The starting design is an 84-residue minibinder against a nuclease from Bradyrhizobium. It lays its third helix across a target surface rich in arginines and aromatic rings, with further contacts from its first helix and loops, including the N-terminal loop.

Target sequence: MLALCTVIVAGELTGPAHVISTDTLEVHGTRVRLWGIDAPDNTQICRDIRGHQYRCGLSAASNLEGFIAEREVSCLSVLQDECGRTMATCSADGVDLGEWLVRNGLVLDWTQYSKGRYRAAQRAADHAGLGLWAGSFAVPWLYRRCIRLGGRAASCSDDSNAHP

Starting binder sequence: MENKRIAFSLKNKDDSYMLYNKTKDFLKETDIFTKEEKEKIEKLLKEFKKAIEKDDKDKSYDIYYEIQSIAQKANDREDKELRK

In silico complex, binder last:
């Protein structure tokens, strides 16, 4: 049996944080996946309000890094995936980072995990035209599926509506 | 199979109809859904179209959110199977 993912978060974890990607932090030296969100990959390309391309996964990660700044991050384990990777809820200054990301339109609600927790935040971001919602984007899981099936970042992104 | 971008906004009828049509096409072109999931999405799509036509944005969002949930679950199941 191959042991592909062996990182385990033991309950509660607090400390300085580093953003690895939009859905993954390193808190006090331990990698933690943010629960309940579906984030664009680093390679995914979105279009802004003017139709210009931008790397929406990297943009979201940069925004999260800026929000965390020097704040202490506190994480509480929620569940583990099949590889034993822990999904956790994390907060800084009492703000749930998953909700902050969704409310600013930087990620989508991953509804099967969140059980509706970020539904109102996503509706608000869509209504206000924030982040991803200001322009156009492929749904992150569709992008990842396209990549998994052998597609390239550009063709799997939102290039189907690009005109000369 | 081409994975075209879905305009992921319910701000206006045109975007909502595009989402409706792309979801219909995806349902026909993929086999990741169980029979029960496919039947549920088909029923939701009929209600989604009615909500769009009535410009009922709250109901449109609620129905799409449910479709999104089913699709995310099915894709996650497929992704886990392919990693074996």
């Amino acid at each position: 049996m191959l042991a592909l993912c062996t990182v385990i978060v033991a309950g509660e974890l607090t400390g300085p944080a580093h953003v690895i990607s939009t859905d993954t932090l390193e808190v006090h030296g331990t990698r933690v996946r943010l629960w309940g969100i579906d984030a664009p990959d680093n390679t995914q390309i979105c279009r802004d309000i003017r139709g210009h391309q931008y790397r929406c996964g990297l943009s979201a990660a940069s925004n999260l890094e800026g929000f965390i700044a020097e704040r202490e991050v506190s994480c509480l384990s929620v569940l583990q995936d099949e590889c034993g990777r822990t999904m956790a809820t994390c907060s800084a200054d009492g703000v749930d980072l998953g909700e902050w990301l969704v409310r600013n339109g930087l990620v989508l609600d991953w509804t099967q995990y969140s059980k509706g927790r970020y539904r109102a935040a996503q509706r608000a971001a869509d209504h206000a035209g924030l982040g991803l919602w200001a322009g156009s984007f492929a749904v992150p899981w569709l992008y990842r599926r396209c990549i998994r099936l052998g597609g390239r970042a550009a063709s799997c992104s939102d290039d189907s509506n690009a005109h000369p | 199979m081409e994975n075209k971008r879905i305009a992921f906004s319910l701000k206006n009828k045109d975007d909502s109809y595009m989402l409706y049509n792309k979801t219909k096409d995806f349902l026909k072109e993929t086999d990741i859904f169980t029979k029960e999931e496919k039947e549920k999405i088909e029923k939701l799509l009929k209600e989604f179209k009615k909500a769009i036509e009535k410009d009922d944005k709250d109901k449109s969002y609620d129905i799409y959110y449910e479709i999104q949930s089913i699709a995310q679950k099915a894709n996650d199941r497929e992704d886990k199977e392919l990693r074996k």

All structures and binding changes here come from a computational model that assesses predicted interfaces, and none is measured. Each variant is made from the baseline, the best design so far, and compared with it.

The first replacement is p.Gln72Asn, in helix 3. Binder Gln72 hydrogen bonds to the backbone of target Asp109 and Thr111 and to the Thr111 side chain, and lies against Trp110 and Trp141. Predicted affinity is lower than the baseline's. Asn72 keeps both tryptophan contacts and hydrogen bonds to Trp141, but loses the bonds to Asp109 and Thr111. One methylene shorter, its amide probably cannot reach them.

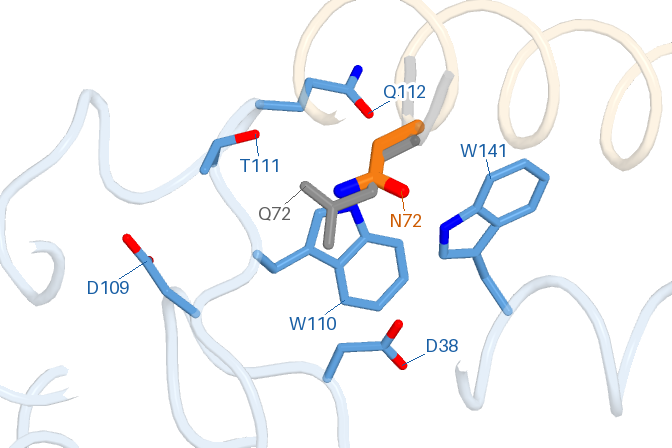
p.Gln72Asn near target Asp109, Trp110, Thr111 and Trp141, with the old side chain gray, the new one orange and target residues blue. In every panel, a dashed line is a polar contact in that particular model; the text follows the consensus of the predictions, so the two can differ.

Variant p.Glu78Asp shortens a helix 3 acid that forms salt bridges with target Arg145 and Arg148. Put simply, the binder is predicted to hold about as tightly as before. Asp78 keeps both bridges, perhaps because the flexible arginines adjust to its length. The baseline stays.

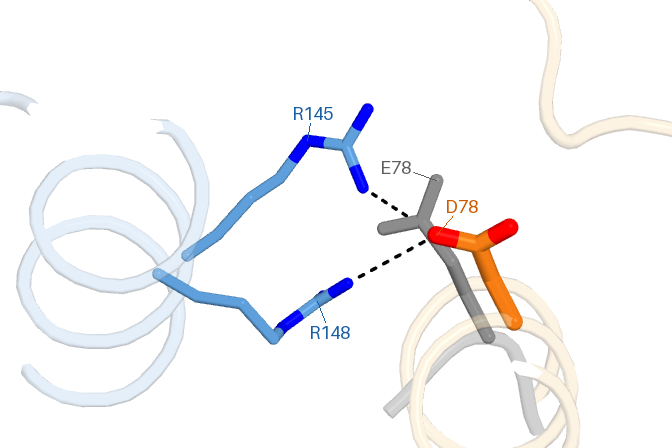
p.Glu78Asp with target Arg145 and Arg148.

Variant p.Lys80Glu reverses the charge of a helix 3 residue that only grazes target Tyr113. Following this replacement, the modelled complex shows essentially unchanged binding. Glu80 has no persistent target contact, which suggests that the position is too peripheral for its charge to matter.

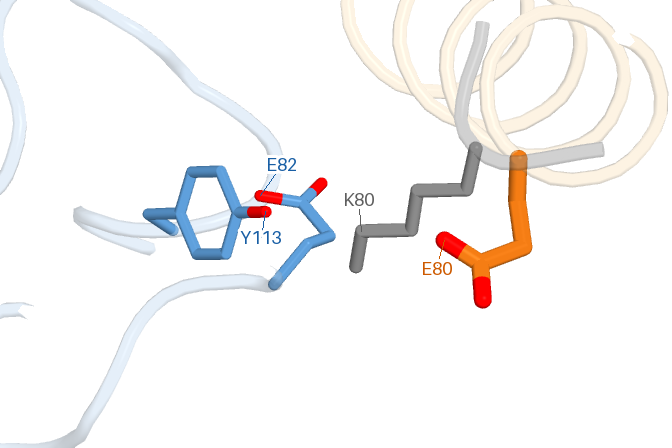
p.Lys80Glu with target Glu82 and Tyr113.

In p.Asn75Ser, the replaced helix 3 residue rests on target Trp141 and hydrogen bonds to Arg148. The predicted effect on affinity is strongly beneficial, and this variant becomes the baseline. Ser75 stays on Trp141, gives up the Arg148 bond, and the pose shifts. In the binder's N-terminal loop, Ala7 gains a backbone-to-backbone hydrogen bond with target Phe137, Ile6 meets Asp158 and Met1 meets Cys146, while Phe8 leaves Trp133. A smaller side chain beside Trp141 may let the whole binder settle into a better fit.

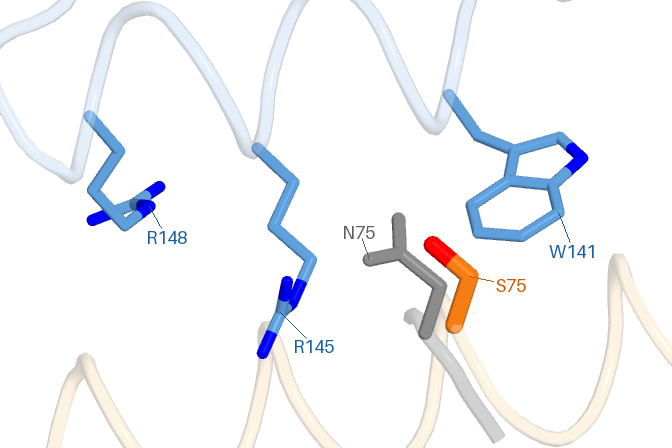
p.Asn75Ser with target Trp141, Arg145 and Arg148.

Variant p.Gln72Lys alters the glutamine that, in the current pose, hydrogen bonds to target Asp38, Asp109 and Thr111 and lies against Trp110. Computed affinity is far lower than the baseline's. Lys72 touches Trp110 and Trp141 but makes none of those hydrogen bonds, and its positive charge sits near target Arg144. The pose shifts, and binder Ile6 leaves Phe137 and Ala138. Asparagine and lysine both reach the tryptophans, so the loss they share, the hydrogen-bond network, is the likely cause, perhaps compounded here by repulsion.

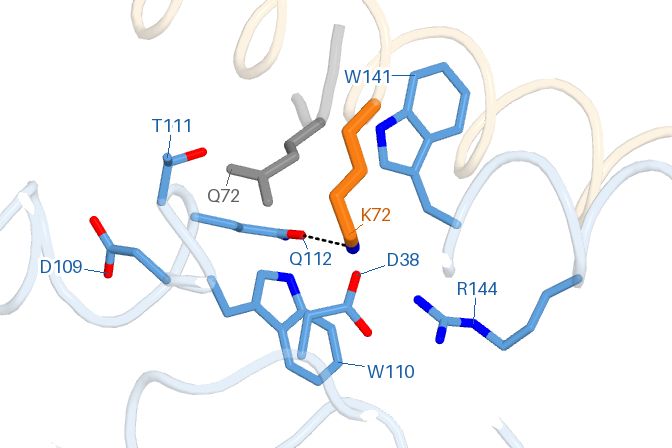
p.Gln72Lys with target Asp38, Asp109, Trp110, Thr111, Trp141 and Arg144.

Variant p.Asn3Leu changes the N-terminal loop, where binder Asn3 contacts target Leu142 and Cys156 and hydrogen bonds to the Cys156 backbone. In short, the binder is expected to stick much less tightly. Leu3 keeps only the Leu142 contact, and binder Met1 and Ile6 also lose contacts. Leucine is similar in size but has no polar side-chain group, so the loop may have lost a tether.

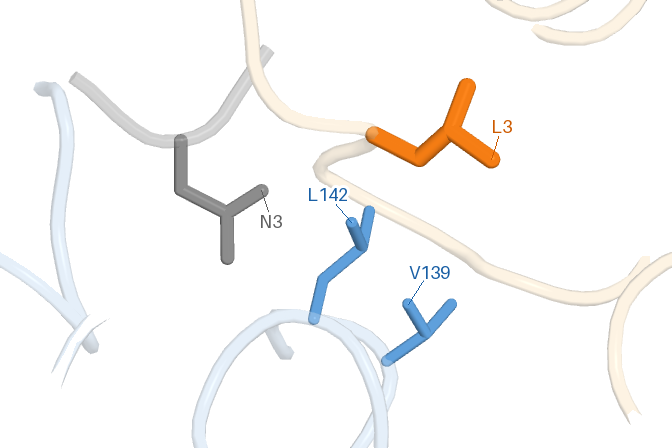
p.Asn3Leu with target Val139 and Leu142, the old binder laid onto the new pose.

In the same loop, p.Arg5Leu replaces an arginine that only brushes target Phe137, Ala138, Val139, Trp141 and Leu142. With this replacement, the complex shows improved predicted binding, and the variant becomes the baseline, carrying p.Arg5Leu + p.Asn75Ser. Leu5 packs against Val139, and the two residues hydrogen bond through their backbones. Binder Lys4 gains a bond to the Ser157 backbone, and Gln68 and Gln72 take up contact with Trp141 as Phe26 and Ile32 release it. A compact nonpolar side chain plausibly suits this hydrophobic patch better than a charged one, letting the backbones pair.

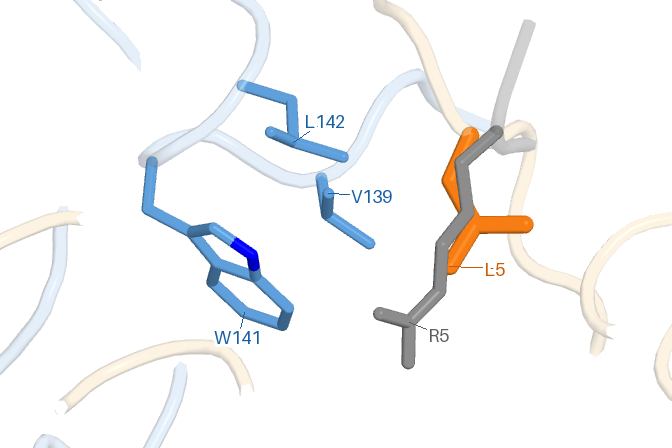
p.Arg5Leu with target Val139, Trp141 and Leu142.

Variant p.Leu82Ile alters a residue near the end of helix 3 that leans on target Arg148. No effect on affinity is expected. Ile82 makes the same contact, so the position of the side-chain branch seems unimportant. The baseline keeps leucine.

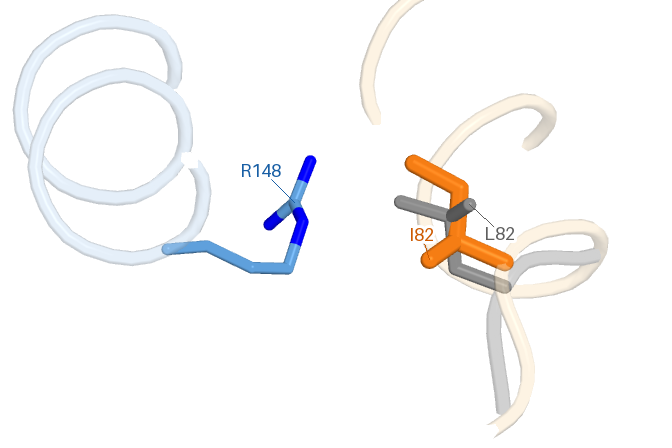
p.Leu82Ile with target Arg148.

Variant p.Phe26Tyr adds a hydroxyl to a helix 1 ring that sits against target Leu142. Predicted affinity is similar to the baseline's. Tyr26 keeps that contact and finds no hydrogen-bond partner on the target, so the shared ring presumably does the work. The replacement is not kept.

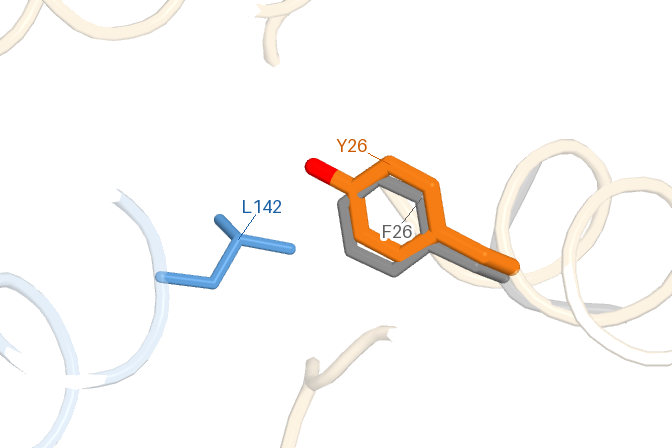
p.Phe26Tyr with target Leu142.

Variant p.Glu78Arg reverses the charge of the glutamate that lies against target Arg145 and pairs with both it and Arg148. In plain terms, the modelled binder sticks about as well as before. Arg78 loses both salt bridges and brings a like charge near Arg145, but binder Asp79 gains a bridge to Arg145. That neighbor may compensate, or these ion pairs may simply contribute little. Glu78 stays.

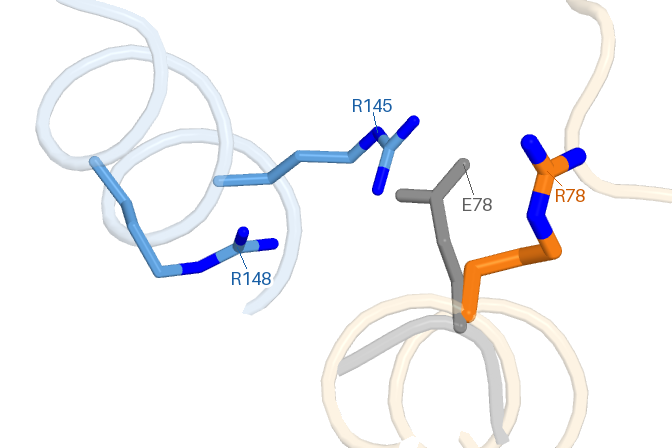
p.Glu78Arg with target Arg145 and Arg148.

Variant p.Tyr61His replaces a helix 3 tyrosine that hydrogen bonds to target Gln122 and to the backbone of Arg119 and Arg123, while packing against Gln122 and Arg123. Following this change, predicted binding is impaired. His61 keeps the packing and adds contact and a hydrogen bond with Asp126, but the original hydrogen bonds are gone. The shorter imidazole probably cannot stand in for tyrosine's ring and hydroxyl along this target helix.

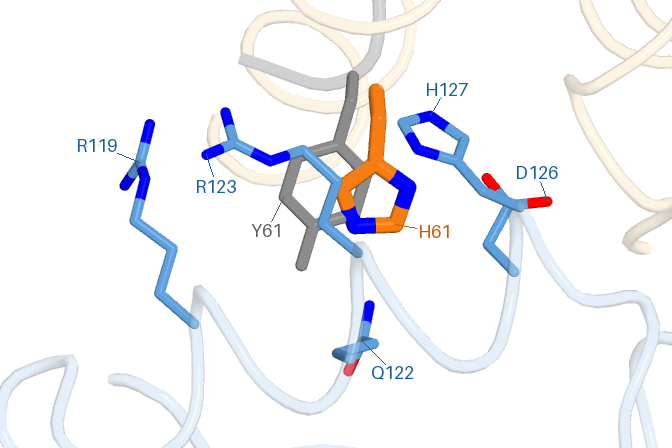
p.Tyr61His with target Arg119, Gln122, Arg123 and Asp126.

Variant p.Asp76Glu lengthens a helix 3 acid that touches target Trp110 and Tyr113 and hydrogen bonds to Gln112 and Tyr113. The computed effect on affinity is negligible. Glu76 keeps the Tyr113 bond and rests against Gln112 and Tyr113, which apparently suffices. The baseline keeps aspartate.

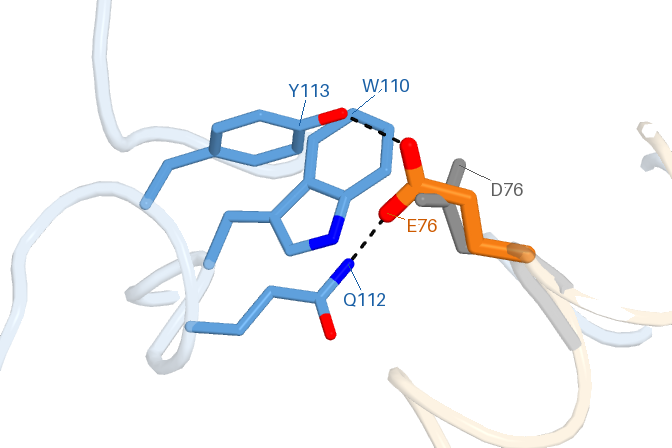
p.Asp76Glu with target Trp110, Gln112 and Tyr113.

Variant p.Asp62Gln removes the charge from a helix 3 residue that forms salt bridges with target Arg119 and Arg123. Modelled affinity is about level with the baseline's. Gln62 loses both bridges and only skims Arg119. Ion pairs on a protein surface compete with water, which may explain the small cost. Asp62 stays.

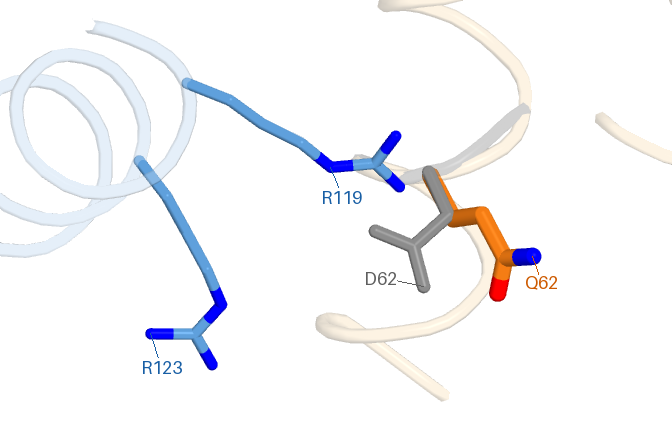
p.Asp62Gln with target Arg119 and Arg123.

Variant p.Asp79Gln neutralizes a helix 3 acid that lies against target Arg148 and forms a salt bridge with it. Put simply, the binder is predicted to stick much as before. Gln79 hardly reaches Arg148. Binder Gln68 and Ala71 leave Trp141 as Ile32 returns to it, and Gln72 loses its bond to Asp38. The contacts alone do not explain why these losses are tolerated. The baseline is unchanged.

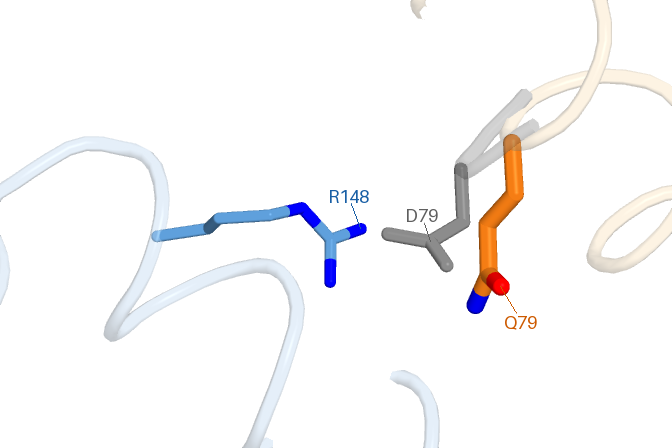
p.Asp79Gln with target Arg148.

Variant p.Lys80His replaces the lysine that just brushes target Tyr113. After this replacement, the complex shows no real change in predicted binding. His80 only grazes target Glu82, consistent with a position outside the working interface. Lys80 stays.

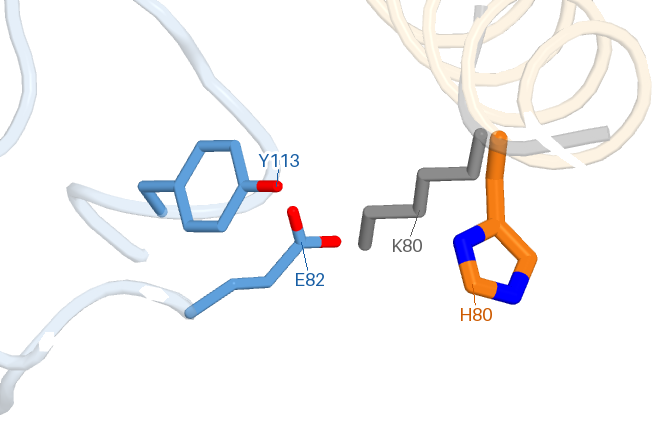
p.Lys80His with target Glu82 and Tyr113.

The best design overall is p.Arg5Leu + p.Asn75Ser. It has a confidently modelled interface and is predicted to bind far better than the starting design.

Final binder sequence: MENKLIAFSLKNKDDSYMLYNKTKDFLKETDIFTKEEKEKIEKLLKEFKKAIEKDDKDKSYDIYYEIQSIAQKASDREDKELRK

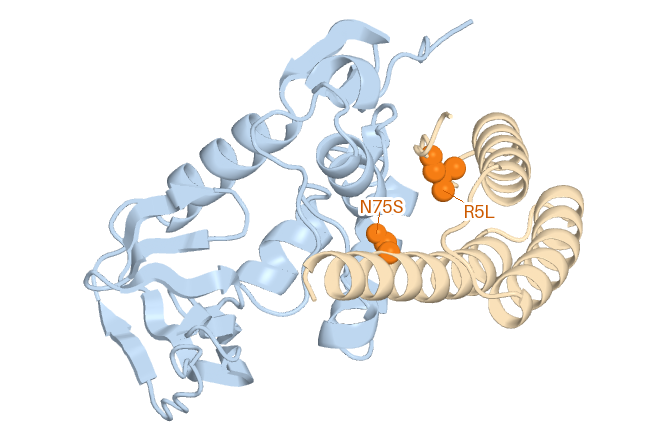
The whole final complex, with the target pale blue, the binder pale orange and the side chains of p.Arg5Leu + p.Asn75Ser as orange spheres.

Against this target, the predictions favor side chains that fit closely and hydrogen bond to the target's backbone. On binder helix 3, that means glutamine at 72 to reach target Asp109 and Thr111, tyrosine at 61 against the helix bearing Arg119, Gln122 and Arg123, and a small serine at 75, which in the final model rests on Trp141 and bonds to its backbone. In the binder's N-terminal loop, they favor a nonpolar leucine at 5, with the backbones of residues 5 and 7 paired to target Val139 and Phe137. They also favor asparagine over leucine at 3, although its Cys156 bond is not evident in the final model.

The changes to avoid are shortening or adding positive charge to binder residue 72, putting histidine at 61, and making 3 hydrophobic. Salt bridges to the target's arginines appear to matter less, since those from binder positions 62, 78 and 79 can each be given up with little predicted effect, though they are never removed together. Binder positions 26, 76 and 82 accept conservative replacements, and position 80 tolerates either charge.